# Fitting a minibinder to the helical face of a phosphopantetheine-binding protein

The target, a phosphopantetheine-binding protein, posed a mixed chemical problem. Its helices presented leucine, isoleucine and alanine side chains among hydroxyls and charged groups, so a binder had to cover greasy surface while accommodating polar neighbours. All structures and binding changes below came from computation, and none were measured.

Target sequence: MNEQAFANELAKLLEVTVDQLHVDAALGHFDNWDSLTQISVLALVRDQYQRTLSNDVFDKIATYGELLASINEAGSEGKRK

Starting minibinder, 76 residues: PPENEIRETVELVFFRRNGRRIARITLTVSLGRRRRTMSTEVPVRDDGDDSGSENFIRAHKRMRAFRRRVEREFAQ

This is the structural model for those sequences.
């Protein structure tokens, strides 16, 4: 997936600058990291990157880097169930 | 039961209408028996449409504005 494009899109959803989305950035630190943003991310990833994230993924991750890893793992789903 | 807590439910459904893929996002904001709901439908990338993510970002901003308005109403 195109990580730069995704970072730009997520920054728009969170209403922050893309510079704030480094791999260790705690997503819960952003004021707009809420259920509406989370569902928008699911839709964006499915529509733009052809990958389906589980609804519970946001209970398992804390940082931007972990979110990226989850998206990349969803793209390699055929490797492991 | 948390009747004095604002609760939010968000639903995402993908479907086809007239051969085009559509995402429907439905937001329900509730406080006890009070409930306000908004739905928006976003055409998704299909068959050469290259509008990208802007459709989703625009819909997201409309939904967030709705949520903020309802939360102000419920806080009165």

The binder met this face with its strands, loops and a helix. Each mutant was built from the running best and compared with it. Mutated positions always belong to the binder, and the residues they touch belong to the target.

## I25V

I25, on the second strand, only grazed target I39. The mutant ranked worse, so the starting design remained the running best. Valine made no lasting contact, and binder F56 lost touch with target D47. The missing carbon may have mattered at the edge of the hydrophobic patch, though so faint a contact explained little.

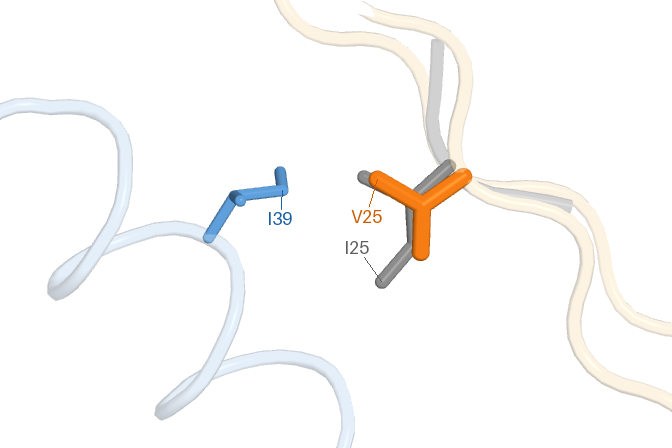
I25V beside target I39, with the old side chain in gray, the new one in orange and target residues in blue. Here and below, any dashes link polar atoms that lie close in one sampled model; some don't hold up in repeat predictions, and the text doesn't count them.

## F56I

F56, on the helix, lay against target A43 and D47. With isoleucine there, predicted binding improved, and this became the running best. I56 kept both partners, binder I57 reached target L13, and binder R45 and S53 added contacts with D47, although S53 lost its hydrogen bond to E9. The smaller side chain probably let its neighbours settle against the target.

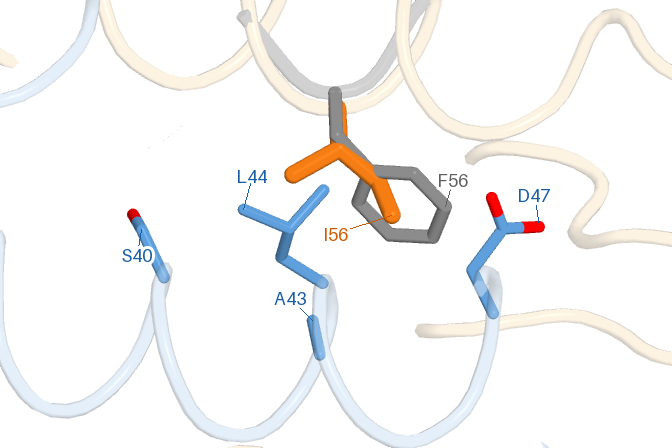
F56I with target S40, A43, L44 and D47.

## E8A, P43D and G52L

E8, on the first strand, sat near the like charge of target D34. P43 on the third strand had no stable partner, and loop residue G52 brushed D47. Predicted binding was far weaker, and the mutations were dropped. A8 skimmed S35, D43 found no partner, and L52 still only brushed D47, while binder R45 stopped resting against that residue. These small shifts did not explain the loss. Replacing a proline and a glycine may have disturbed the binder's backbone.

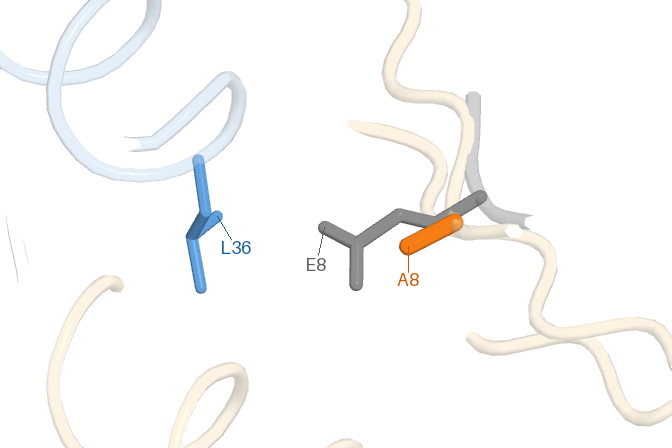
E8A near target L36.

## V10M, E11G and L12P

On the first strand, V10 covered target S35, L36 and I39, E11 grazed I39, and L12 lay against I39, L42 and A43. This mutant ranked worse and was discarded. M10 retained only a faint touch on I39, G11 skimmed I39 and N55, and P12 lost A43. Besides thinning the hydrophobic contact, the mutations probably destabilized the strand: glycine is flexible, and proline lacks the backbone NH used in strand pairing.

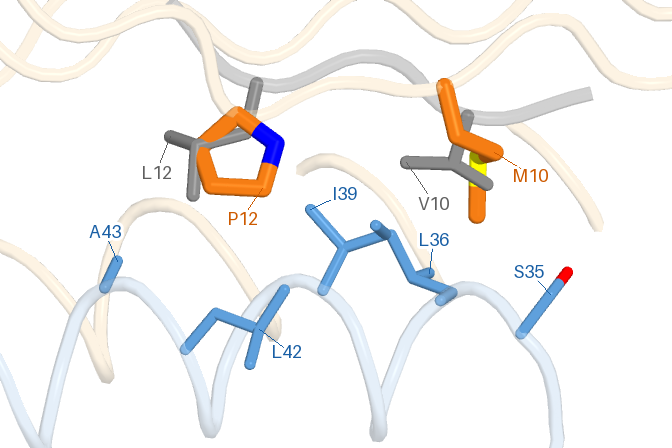
L12P and V10M facing target S35, L36, I39, L42 and A43.

## L12Q, I25P and H60W

L12 covered target I39, L42 and A43, and I25 now rested on I39. H60, on the helix, touched L13, L36, T37 and S40, hydrogen bonding to S40. Predicted binding was reduced, so the running best stood. Q12 kept only I39, bonding to its backbone, and P25 scarcely reached it. W60 hydrogen bonded to T37 instead of S40, while binder R64 swapped its D34 salt bridge for one with E15. The bulky indole may have displaced that arginine, but any of the mutations could have contributed.

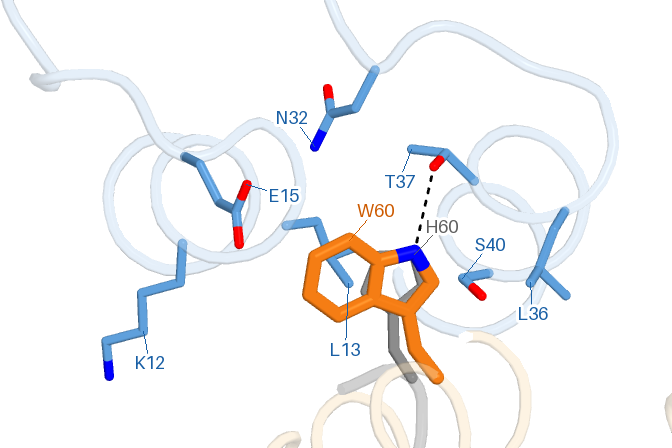
H60W among target K12, L13, E15, N32, L36, T37 and S40.

## F14D, I56R and I57S

F14, on the first strand, touched target A43 and R46. I56 lay against A43 and D47, and I57 against K12 and L13. The result ranked far worse and was not kept. D14 formed a salt bridge with R46 and R56 formed one with D47, but S57 lost contact and binder V10 left L36. Charged groups must shed water to pair up, and these pairs apparently could not repay the loss of three hydrophobic side chains.

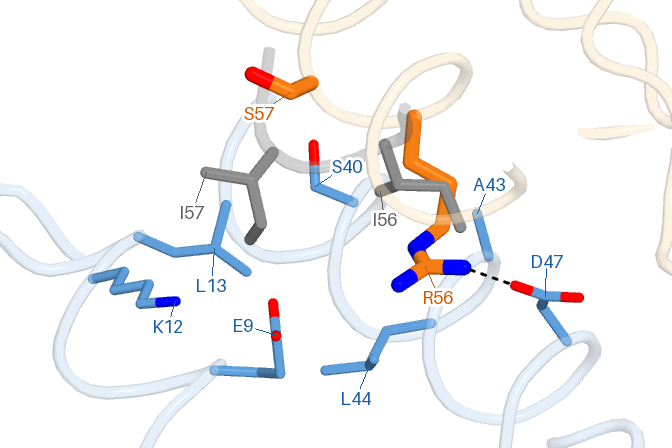
I56R and I57S with target E9, K12, L13, S40, A43, L44 and D47.

## F14Y

The phenyl ring of F14 rested against target A43 and R46. Adding a hydroxyl left predicted binding about the same, and phenylalanine stayed. Y14 kept R46 and hydrogen bonded to D47 but left A43, while binder L12 lost L42. The gains and losses plausibly cancelled.

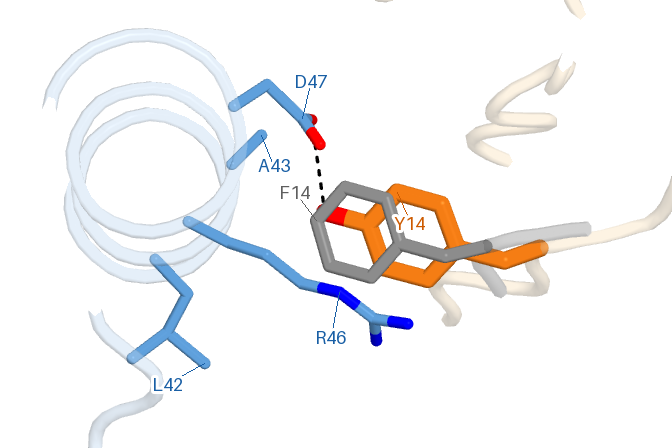
F14Y beside target L42, A43, R46 and D47.

## L27I, M63L and R67Q

L27, on the second strand, had no persistent partner. On the helix, M63 touched target L36 and R67 made a salt bridge with D34. Predicted binding was stronger, and all three mutations entered the running best. L63 kept L36, I27 just reached it, and Q67 grazed D34 and L36. Elsewhere, binder I56 gained L44 and binder R45 bonded to the backbone of Q48. Branched side chains may have fitted better around L36, though no mutation could be credited alone. The salt bridge was dispensable in this combination.

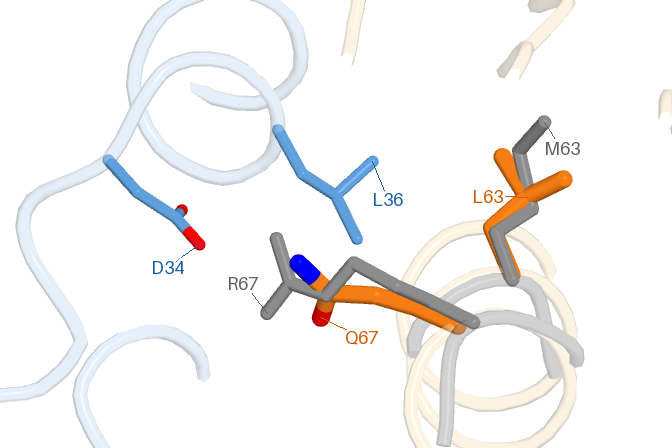
R67Q and M63L near target D34 and L36.

## F14L

F14 still lay against target A43 and R46. The leucine mutant ranked about level with the running best and was not adopted. L14 made no consistent contact, while binder I25 settled against I39. Together with the tyrosine result, this suggested that the ring's contacts were not essential.

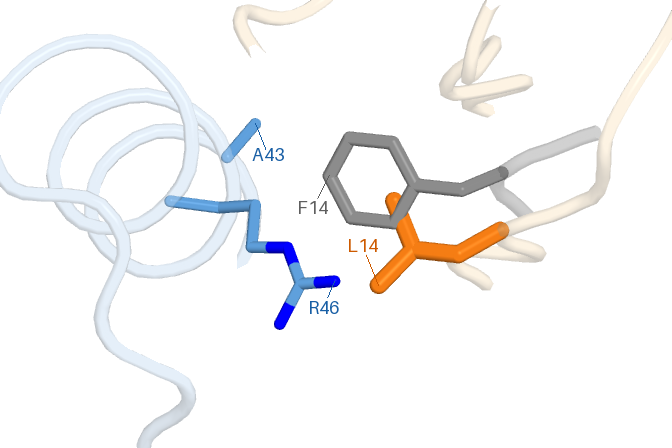
F14L near target A43 and R46.

## P1S, I25R and V44M

P1, at the binder's N-terminus, had no regular partner. I25 brushed target I39, and loop residue V44 touched D47. This mutant ranked better and became the running best. S1 remained out of contact, R25 lay along I39 and hydrogen bonded to S40, and M44 spanned R46 and D47, although binder L12 lost A43. Arginine offers a hydrocarbon stem and a polar tip, a plausible match for isoleucine beside serine. Its contribution could not be separated from those of the other mutations.

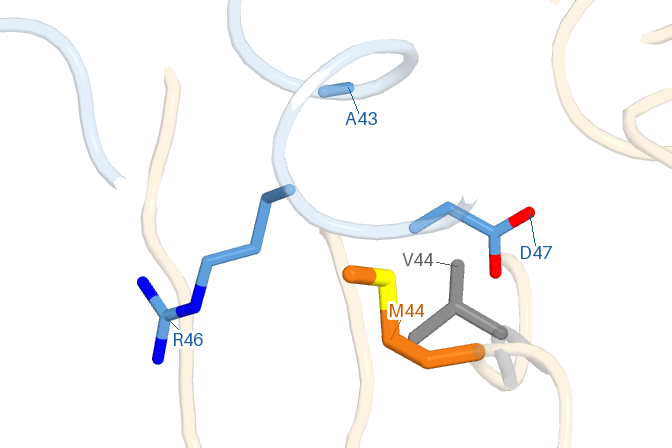
V44M with target A43, R46 and D47.

## L12W

L12 now sat against target I39 and L42. Tryptophan made predicted binding far weaker, so leucine was retained. W12 kept both partners and added R46, so lost contacts could not explain the drop. The rigid indole was probably too bulky for this spot.

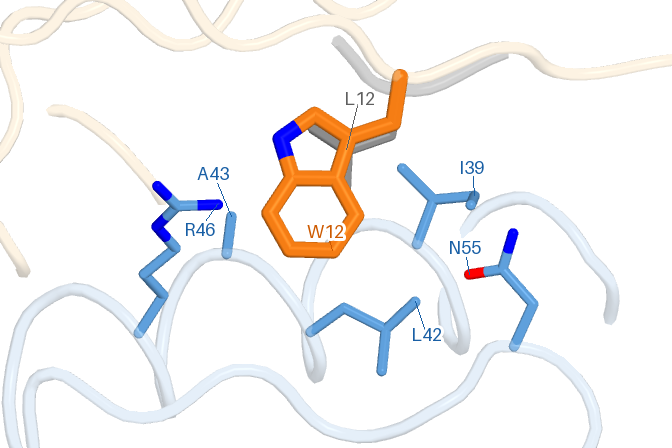
L12W among target I39, L42, A43, R46 and N55.

## H60M

H60 touched target L13, L36, T37 and S40 and hydrogen bonded to S40. The methionine mutant ranked worse and was set aside. M60 kept L13, L36 and S40 as neighbours but lost T37 and the hydrogen bond. Binder I56 also left L44, and binder R21 and R64 lost bonds to Q50 and N32. Histidine's compact, polar ring likely suited this mix of leucines and hydroxyls better than a flexible, nonpolar chain.

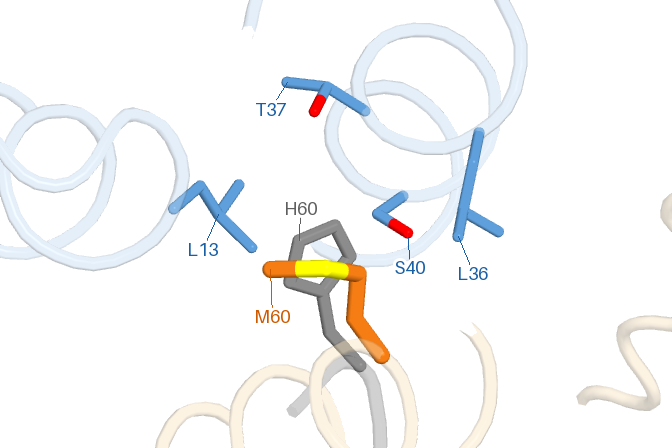
H60M with target L13, L36, T37 and S40.

## E11W, I56F and H60Q

E11 skimmed target I39, I56 covered A43, L44 and D47, and H60 occupied its site among L13, L36, T37 and S40. Predicted binding was reduced, and the running best was unchanged. W11 still only skimmed I39. F56 traded D47 for S40, and binder R45 lost its backbone bond to D47. Q60 hydrogen bonded to both T37 and S40, so those bonds did not rescue the combination. Phenylalanine had already ranked below isoleucine at position 56, making it a reasonable suspect.

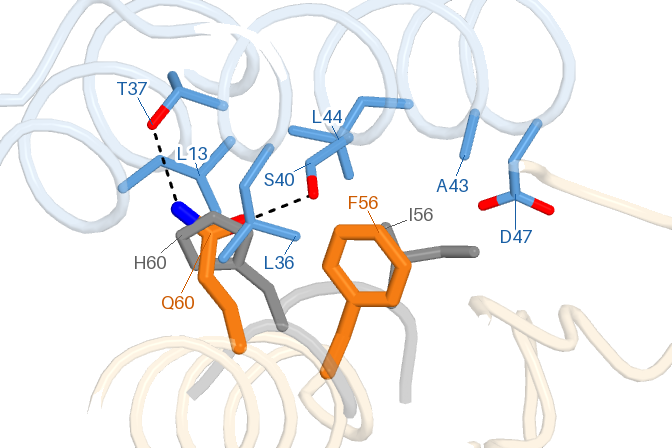
H60Q and I56F facing target L13, L36, T37, S40, A43, L44 and D47.

## V10P, R21L and R68Q

V10 covered target S35, L36 and I39. R21, on the second strand, hydrogen bonded to Q50 near the like charge of R46. R68, on the helix, paired with E15 and bonded to N32. The mutant ranked far worse and was rejected. P10 only grazed S35, and L21 and Q68 had no lasting partners. Hydrophobic cover and polar links vanished together, and proline may also have distorted the strand.

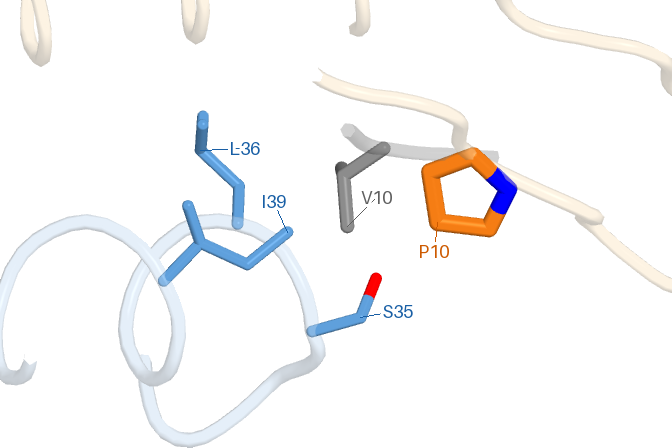
V10P opposite target S35, L36 and I39.

## I57A

I57 rested against target E9 and K12. Predicted binding was essentially unchanged with alanine, which was not carried forward. A57 kept K12 and lost E9. Contact between a hydrophobic side chain and these charged residues was probably worth little.

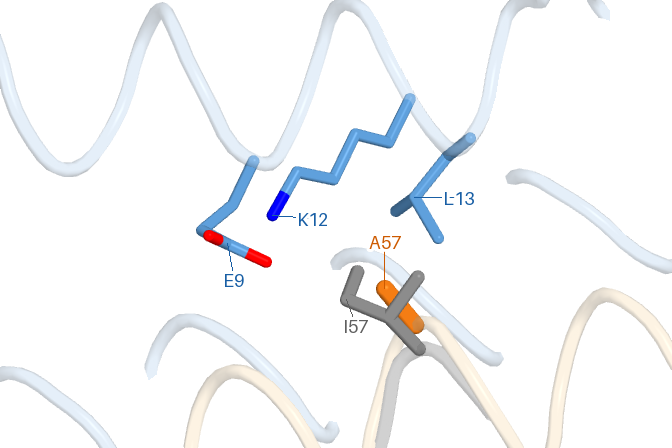
I57A near target E9, K12 and L13.

## R21K

R21 hydrogen bonded to target Q50 and lay close to R46. Lysine ranked about the same, so arginine stayed. K21 remained near the like charge but lost the Q50 bond, suggesting that this bond contributed little.

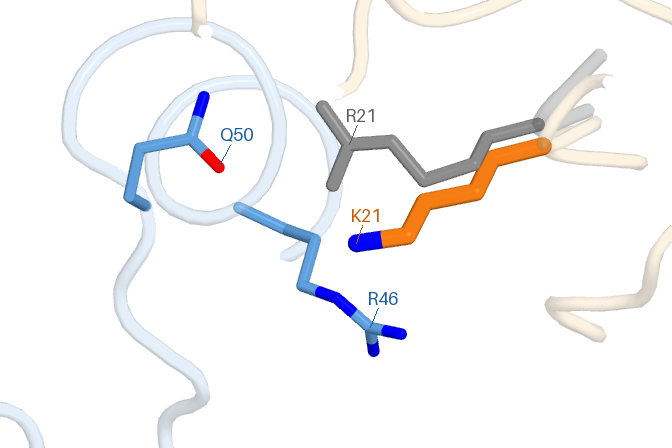
R21K with target R46 and Q50.

## V10I, L12M and I56M

V10 touched target S35, L36 and I39, L12 touched I39 and L42, and I56 touched A43, L44 and D47. Predicted binding held roughly steady, and the running best was kept. Each new side chain preserved its predecessor's partners, and M12 added A43, while binder F14 lost A43 and binder R25 lost I39. These positions seemed to tolerate nonaromatic hydrophobic residues of similar size.

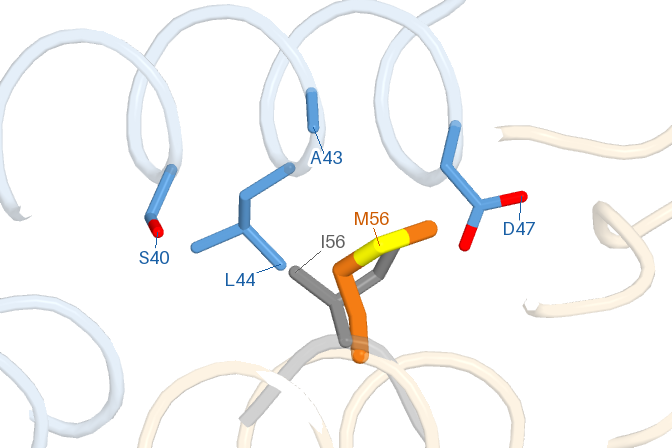
I56M against target S40, A43, L44 and D47.

## The overall best design

The best design carried P1S, I25R, L27I, V44M, F56I, M63L and R67Q. It ranked far better than the start, and its interface was predicted with confidence.

Final sequence: SPENEIRETVELVFFRRNGRRIARRTITVSLGRRRRTMSTEVPMRDDGDDSGSENIIRAHKRLRAFQRRVEREFAQ

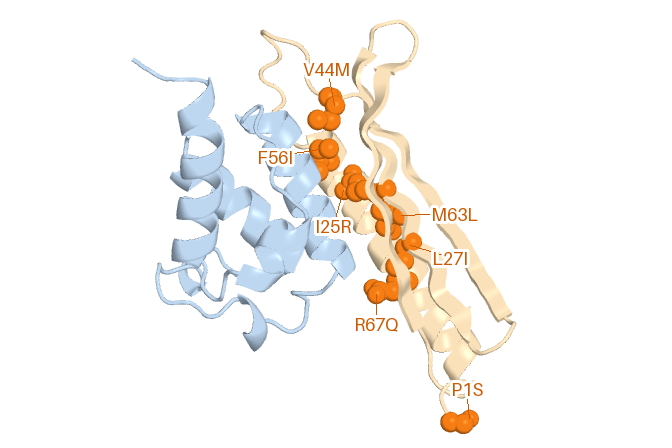
The final complex, with the target in pale blue, the binder in pale orange and side chains that differ from the start as orange spheres.

## What this target wants from a binder

The predictions favored medium-sized aliphatic side chains over the target's hydrophobic surface: valine or isoleucine at binder position 10 for L36 and I39, leucine or methionine at 12 for I39 and L42, and isoleucine or methionine at 56 for A43, L44 and D47. At 60, facing target L13, L36, T37 and S40, every mutant that replaced histidine ranked worse, although only methionine was tried alone.

Binder R25, M44 and L63 arrived in favorable combinations, so their individual value remained uncertain. Binder R64 and R68 supplied modelled salt bridges to target D34 and E15, but neither was tested alone. Positions 14, 21 and 57 each tolerated some substitution.

The predictions argued against large aromatics at 12 and 56 and against shortening 25 to valine. With less certainty, since these came in groups, they also disfavored proline in the contacting strands and trading hydrophobic cover for salt bridges.